# Mutations in a minibinder against a BolA-like protein

The target is a BolA-like protein from Chlamydomonadales.

Target sequence: MAEASGPISNAIKTKLTEALQPTSMRLVNQSSAHSGHFGHDGSAASDSGETHFKLEVVSTRFDKMPMIKRHQLIYSLLDEEIKAGVHALTMSTKTPTEAAR

Starting binder sequence: SQKRILKKVKKIFDSFEKIAAKKLKEAEEAGDDAEKERLSAAYAYLYTMLANGKATEEVLKEALEAFDELDDDFDVLRKQLEEVLKEVQ

Computed backbone of the complex, before any changes:
């Protein structure tokens, strides 16, 4: 699948790069896979076709952080983007050591 | 109303988060990336409905699809989410 590219996608990548300094990151727009399940809700995310994402991120900032806390951190960093009408942002969050396994 | 619906989703999310914290830890110890992804998807739908302040029929159906992939420990919450969907329909 192609790397996500749109205003919400770009904001997500920028914020996560700055906050997490990831060793690798991939953001995929999955909105077209869900087109039969959602209607337009008037949000910016619906308008730009950016309602569903899958995020893969590897960062040393996750060291000693339980996975539930990693999810909470990322959602807190992306509060504006989620409020723009994103329906789902699923994520894989690993340290470099975990990613090497 | 959306306000009442979202209060019910919030209760489901709070309970989900407690169970999911344990399940994510177990999946990490087992190296079970598929389980981590399934839990992440269900978490994402619940979280975004609350953050957006909007629980539509479409998003609730997608959340239930994500819950269908989870094990029996989530059955009570799945049924509660089904009842929420009925209230929106």
């Amino acid at each position: 699948m192609a790397e996500a590219s749109g205003p919400i996608s770009n904001a997500i990548k920028t914020k996560l790069t700055e906050a997490l300094q990831p060793t690798s990151m991939r953001l995929v727009n999955q909105s077209s896979a869900h087109s039969g399940h959602f209607g337009h809700d008037g949000s910016a995310a619906s308008d730009s076709g950016e309602t569903h994402f899958k995020l893969e991120v590897v960062s040393t900032r996750f060291d000693k952080m339980p996975m539930i806390k990693r999810h909470q951190l990322i959602y807190s960093l992306l509060d504006e983007e989620i409020k723009a009408g994103v329906h789902a942002l699923t994520m894989s969050t690993k340290t470099p050591t975990e990613a090497a396994r | 109303s959306q306000k009442r619906i979202l209060k019910k989703v919030k209760k489901i999310f709070d309970s989900f988060e407690k169970i999911a914290a344990k399940k994510l830890k177990e999946a990490e110890e087992a190296g079970d990336d598929a389980e981590k992804e399934r839990l992440s998807a269900a978490y994402a739908y619940l979280y975004t409905m609350l953050a957006n302040g909007k629980a539509t029929e479409e998003v609730l159906k997608e959340a239930l699809e994500a819950f269908d992939e989870l094990d029996d420990d989530f059955d009570v919450l799945r049924k509660q989410l089904e009842e929420v969907l009925k209230e929106v329909q």

All structures and binding outcomes here are computed predictions, untested by experiment.

## V59L

As far as binding the target goes, V59L in the starting binder is predicted to be neutral. On binder helix 3, valine and leucine both rest against target H87, so the extra carbon finds no new partner. The starting design remains the parent, the best design so far and the basis for the next mutant.

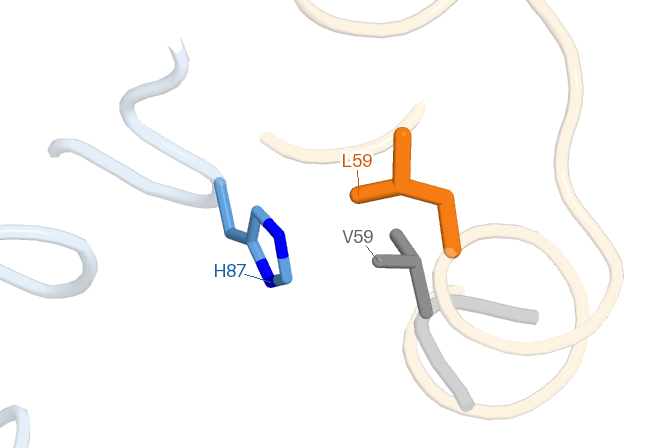
V59L beside target H87, with the old side chain gray, the new one orange and the target blue. These views use one predicted model apiece and draw its polar contacts as dashes; the discussion ignores those that don't recur across predictions.

## A44M

Under A44M, predicted affinity goes down sharply. In the parent, A44 on helix 2 lies against the target strand formed by A88, L89 and T90. The mutant cannot be placed reliably on the target, which suggests that methionine is too large for this close approach. The parent keeps its alanine.

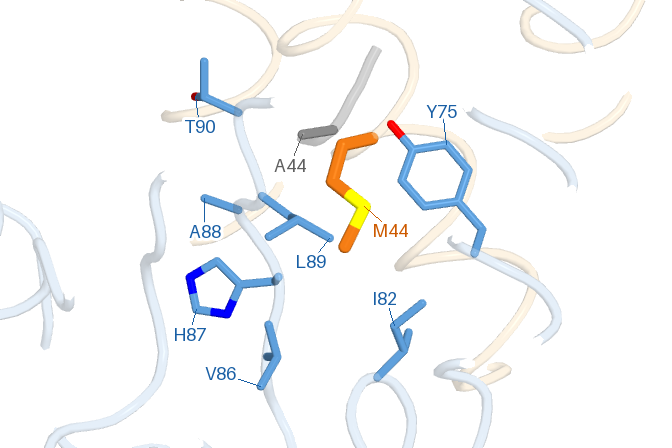
A44M with nearby target residues, including A88, L89 and T90.

## L24Y, E28D and A44M

Combining L24Y, E28D and A44M greatly weakens predicted binding. On helix 1, Y24 trades target I68 for a hydrogen bond to target H71, and D28 touches target M67. M44 reaches target Y75, I82 and V86 through L89.

Despite these additions, binder D33 loses its salt bridge to target K94, and binder S40 its hydrogen bond to the target M91 backbone. Methionine may displace helix 2, consistent with its effect alone, though the other mutations could contribute. None is kept.

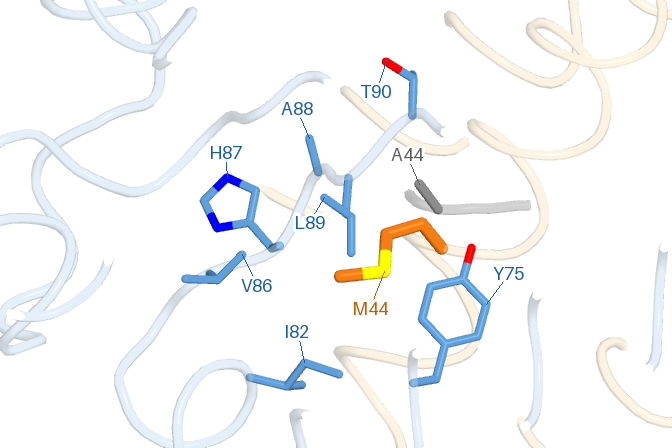
A44M in the triple mutant, with target Y75, I82 and V86 through T90.

## E28R, E37M and A44I

Following E28R, E37M and A44I, modelled affinity decreases greatly relative to the parent. E28R removes a negative charge near target E98, E37M removes the salt-bridge partner of target K54, and A44I adds a branched side chain facing the target strand. Crowding at position 44 is again plausible, but no reliable complex emerges and the effects cannot be separated. The parent is unchanged.

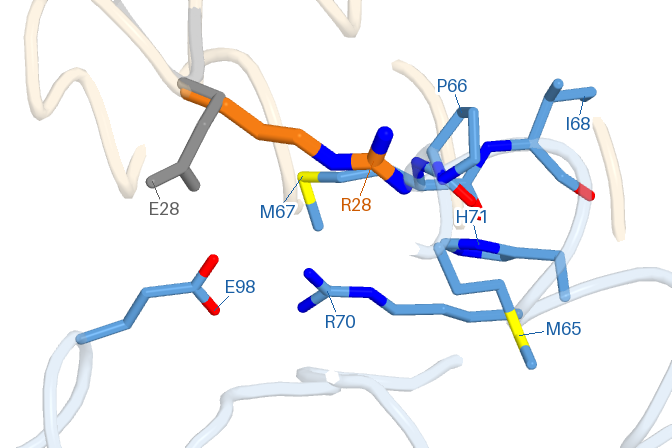
E28R overlaid on the parent's pose, near target M67, R70 and E98.

## E29K, K36L and Y47M

Predicted binding under E29K, K36L and Y47M is preserved. Binder position 29 has no lasting target contact with either charge. On helix 2, L36 touches target M67 as lysine did, and M47 replaces tyrosine against target Y75. Both new side chains offer nonpolar surface to the same partners, but the mutant has no advantage and is set aside.

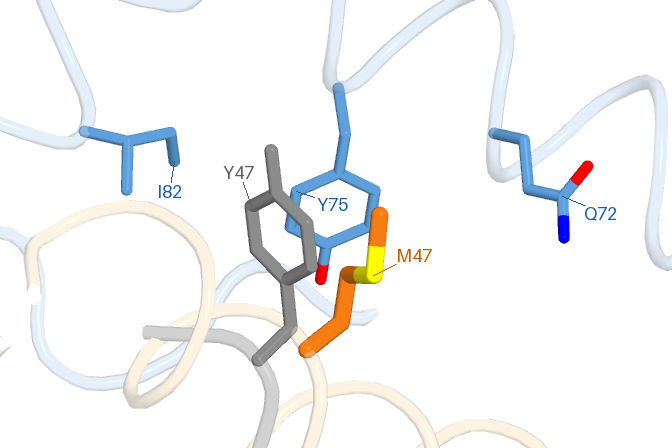
Y47M with target Q72, Y75 and I82.

## E28I, E37D and T48L

For binding the target, the combination of E28I, E37D and T48L is predicted to be strongly detrimental. In the parent, T48 on helix 2 sits against target I82 and H87 and hydrogen-bonds to the latter's backbone. Leucine is larger and lacks the hydroxyl. E37D shortens the side chain that reaches target K54, while E28I removes a charge near target E98. With no dependable bound structure, the cause stays unresolved, and the mutant is dropped.

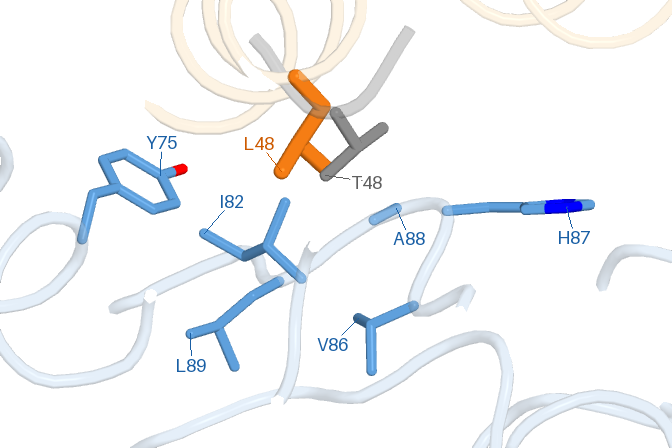
T48L among target residues including I82, V86 and H87.

## Y47K, T48M and E83K

Under Y47K, T48M and E83K, expected affinity goes down. Binder K47 still meets target Y75, and position 83 on binder helix 4 makes no steady contact before or after. M48 spreads across target Y75, I82, V86 and H87 but gives up threonine's hydrogen bond. That loss, the added bulk or the new charge at position 47 could be responsible. The parent stands.

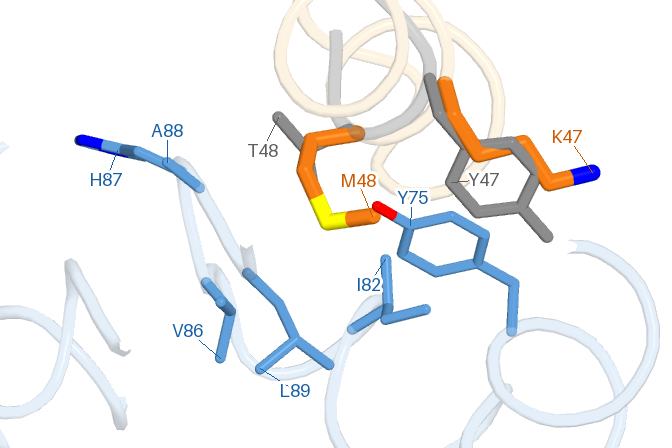
T48M and Y47K with target Y75, I82, V86 and H87.

## Y47M

Y47M alone weakens predicted binding. Methionine maintains the contact with target Y75, but binder S40 loses its hydrogen bond to target M91, and binder Y45 parts from target H52. The same mutation is tolerated alongside E29K and K36L, so its cost appears to depend on context. It is not retained.

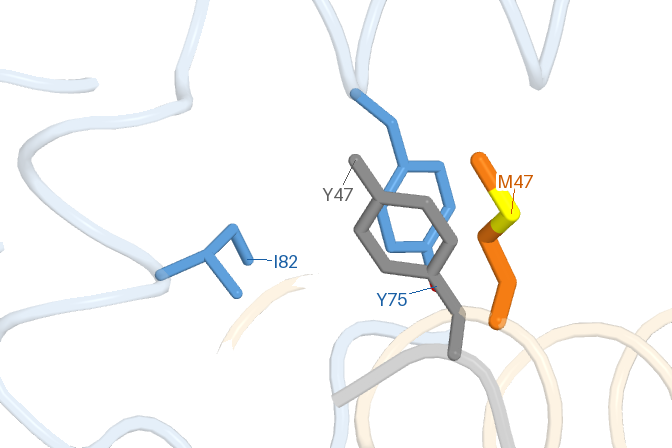
Y47M alone, beside target Y75 and I82.

## E65D

Following E65D, computed affinity is maintained at the parent's level. This helix 3 position has no persistent target contact with either residue, and the mutation shortens the side chain while conserving its charge. The parent keeps E65.

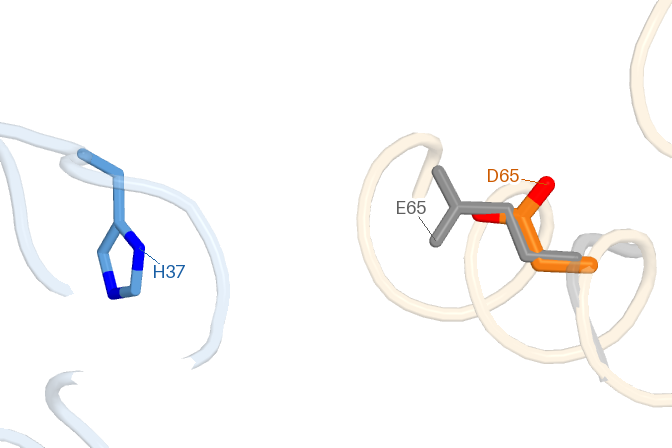
E65D shown with target H37.

## Y47Q

Predicted binding under Y47Q is improved. Glutamine still lies against target Y75, while binder S40 and Y43 gain contact with target H71, and binder N52 with target K83. A few contacts lapse, including that of binder K36 with target M67.

A slimmer, neutral polar side chain may let helix 2 settle better. Removing the ring is unlikely to be the whole explanation, since methionine brings no such benefit. This mutant becomes the parent.

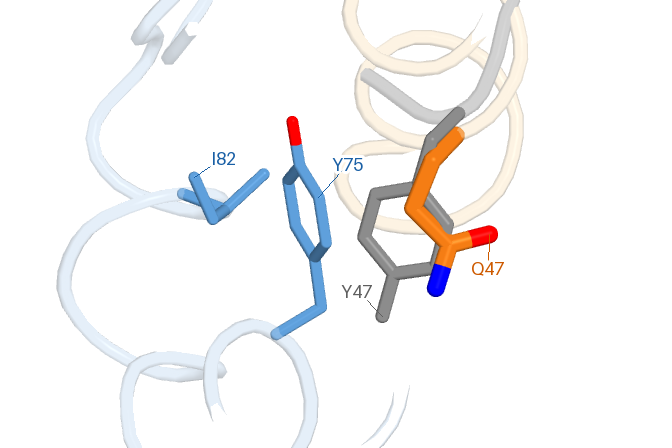
Y47Q beside target Y75 and I82.

## L24S

As far as binding goes, L24S is predicted to be beneficial. Leucine on helix 1 touches target M67 and I68, whereas serine touches only M67. Binder A21 also leaves target I68, but on helix 2, K36 regains target M67 and T48 reaches target A88. Less bulk on helix 1 may allow the neighboring helix to sit more favorably. L24S is carried forward.

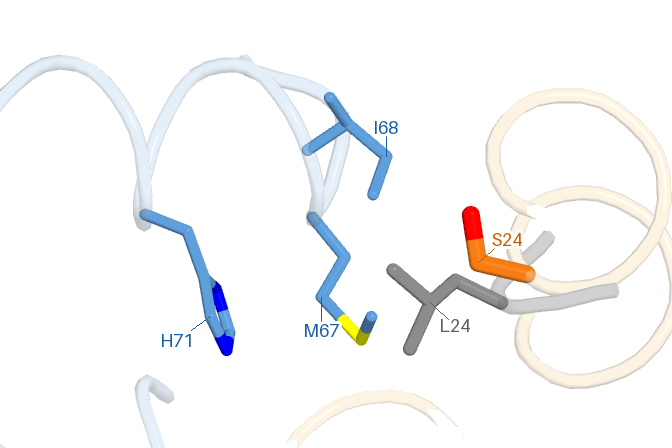
L24S with target M67, I68 and H71.

## A51I

Under A51I, modelled affinity goes up. Alanine, near the end of helix 2, reaches only target I82. Isoleucine also meets target Y75, D79 and K83, and probably fills spare room against the aromatic ring and the carbon portions of the charged side chains. A51I joins Y47Q and L24S in the parent.

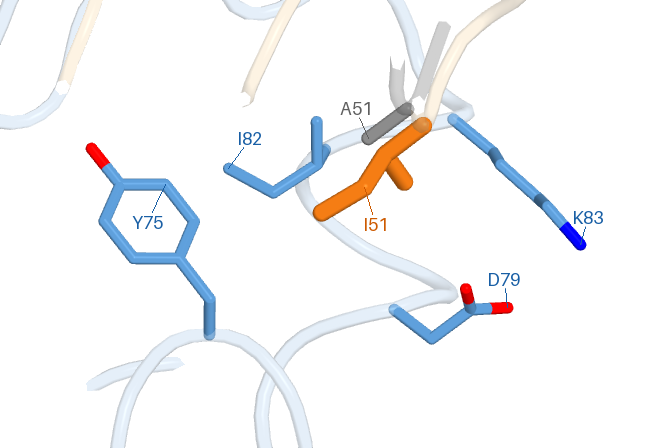
A51I with target Y75, D79, I82 and K83.

## S24L

The reversion S24L weakens predicted binding. Binder L24 and A21 both recover contact with target I68, while binder K36 again loses target M67. Serine is thus favored over leucine with or without A51I, even though leucine touches more of the target. The parent keeps S24.

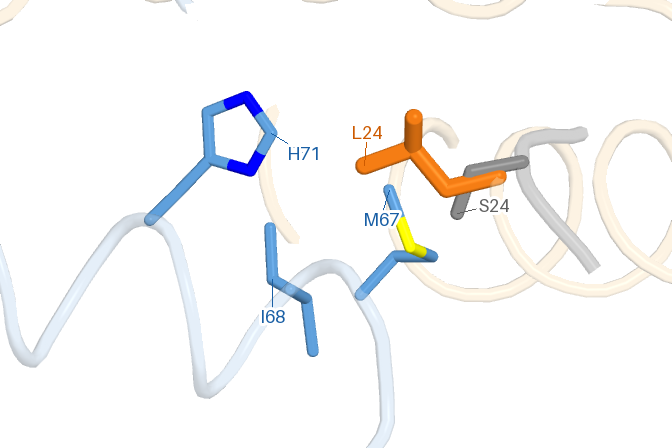
S24L with target M67, I68 and H71.

## F13N, K25D and T48G

Following F13N, K25D and T48G, predicted affinity increases over the parent's. On helix 1, position 13 has no steady target contact in either form, and D25 only grazes target P66. G48 gives up threonine's packing and its hydrogen bond to target H87, leaving just glancing contact.

Meanwhile, binder N52 gains hydrogen bonds to the backbone of target I82 and G85, although binder S40 loses hold of target H71. Removing the side chain at position 48 may bring the end of helix 2 closer to the target loop, but no mutant tests T48G alone. All three mutations pass into the parent.

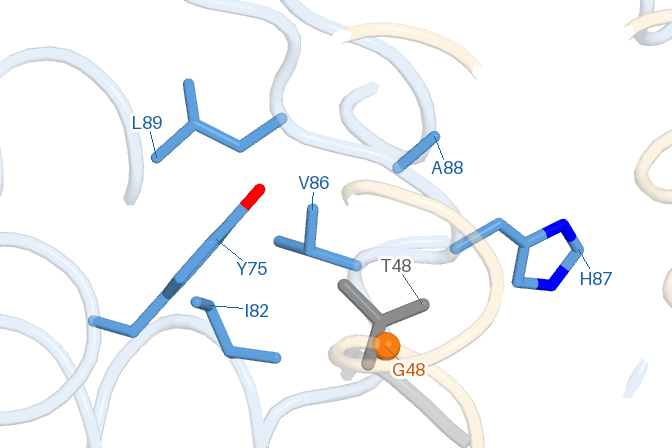
T48G among target residues including I82, V86 and H87.

## D25K

Expected binding under the reversion D25K is preserved. Lysine loses aspartate's faint contact with target P66 at no apparent cost. The preceding gain therefore probably comes from T48G, F13N or both. The parent retains D25.

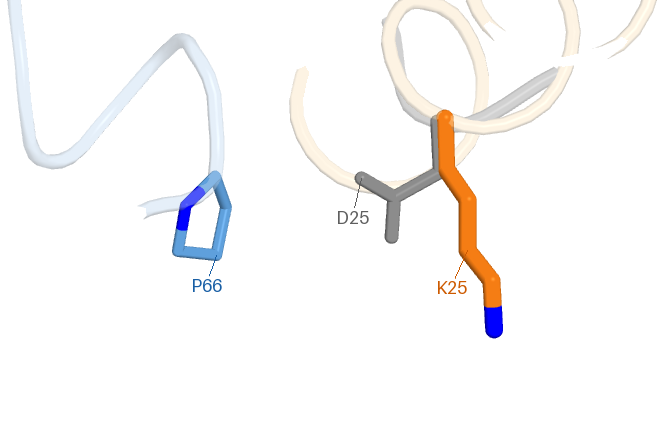
D25K beside target P66.

## E58R

For binding the target, E58R is computed to be neutral. Glutamate on helix 3 only brushes target H34 and H87, while the longer arginine lies against target H37. Tolerance of a charge reversal suggests that this position is peripheral. The mutation is not adopted.

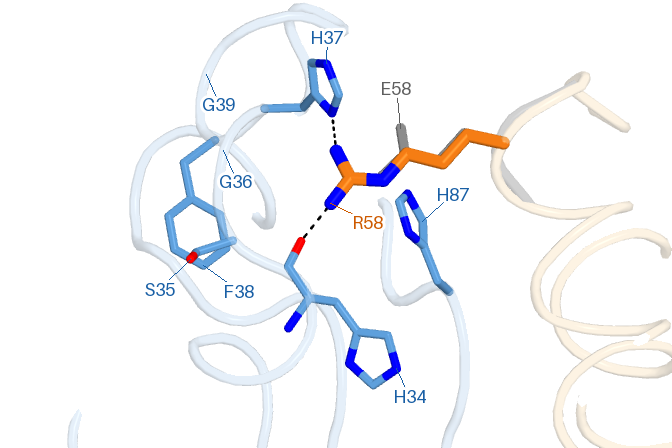
E58R with target H34 through G39 and H87.

## V59Y

Under V59Y, predicted affinity holds steady. Tyrosine rests on target H87, as valine does. Binder E58 gains contact with that histidine, and binder E62 hydrogen-bonds to it while losing contact with target H34. These changes may offset one another, and the parent keeps V59.

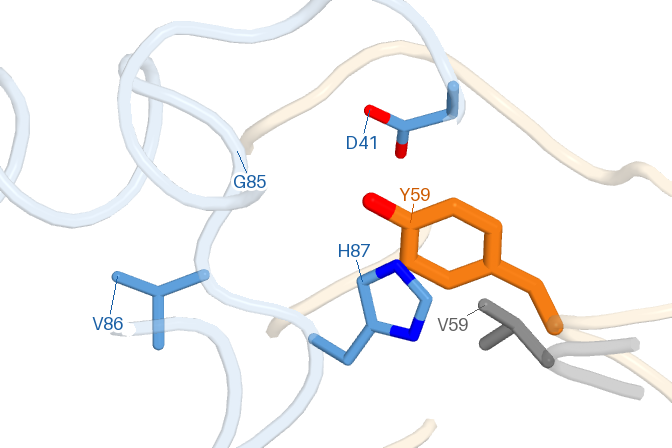
V59Y with target D41, G85, V86 and H87.

## Final design: F13N, L24S, K25D, Y47Q, T48G and A51I

The last parent is the best design in the series. Its interface is modelled with confidence, and its predicted binding is far better than that of the starting design.

Final binder sequence: SQKRILKKVKKINDSFEKIAAKKSDEAEEAGDDAEKERLSAAYAYLQGMLINGKATEEVLKEALEAFDELDDDFDVLRKQLEEVLKEVQ

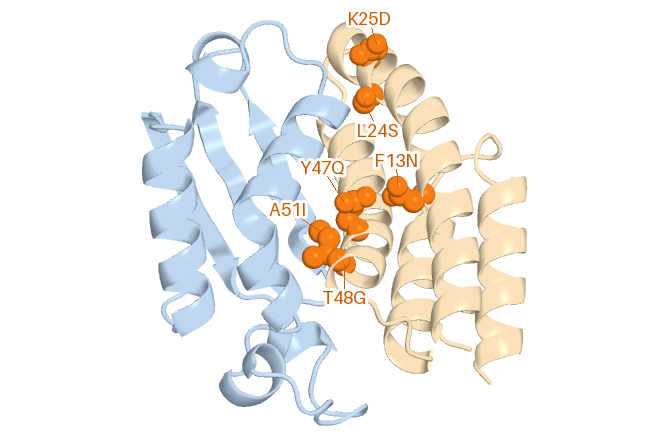
The final complex, with the target pale blue, the binder pale orange and side chains that differ from the start as orange spheres.

## What the predictions favor against this target

The predictions favor an interface carried by binder helix 2, with side-chain size matched to the available room. Alanine suits position 44 against the target strand, while the larger, hydrophobic isoleucine suits position 51 against target Y75 and I82. Glutamine is preferred to tyrosine or methionine at 47. Glycine at 48 accompanies additional hydrogen bonds from binder N52 to the target backbone, although its own contribution is not isolated. On helix 1, a small serine at 24 is favored beside target M67.

The best design also retains salt bridges from binder D33 and E37 to target K94 and K54, and hydrogen bonds from binder E17, S40 and E62 to target Q72, M91 and H52, respectively. Binder Y43 and Y45 supply aromatic packing. None of these binder positions is varied alone, so their importance is inferred from the structure.

The predictions argue most strongly against bulk at binder position 44. They also disfavor leucine at 24 and, on the evidence of combined mutations only, leucine or methionine at 48. The single mutations tried at binder positions 25, 58, 59 and 65 make little predicted difference.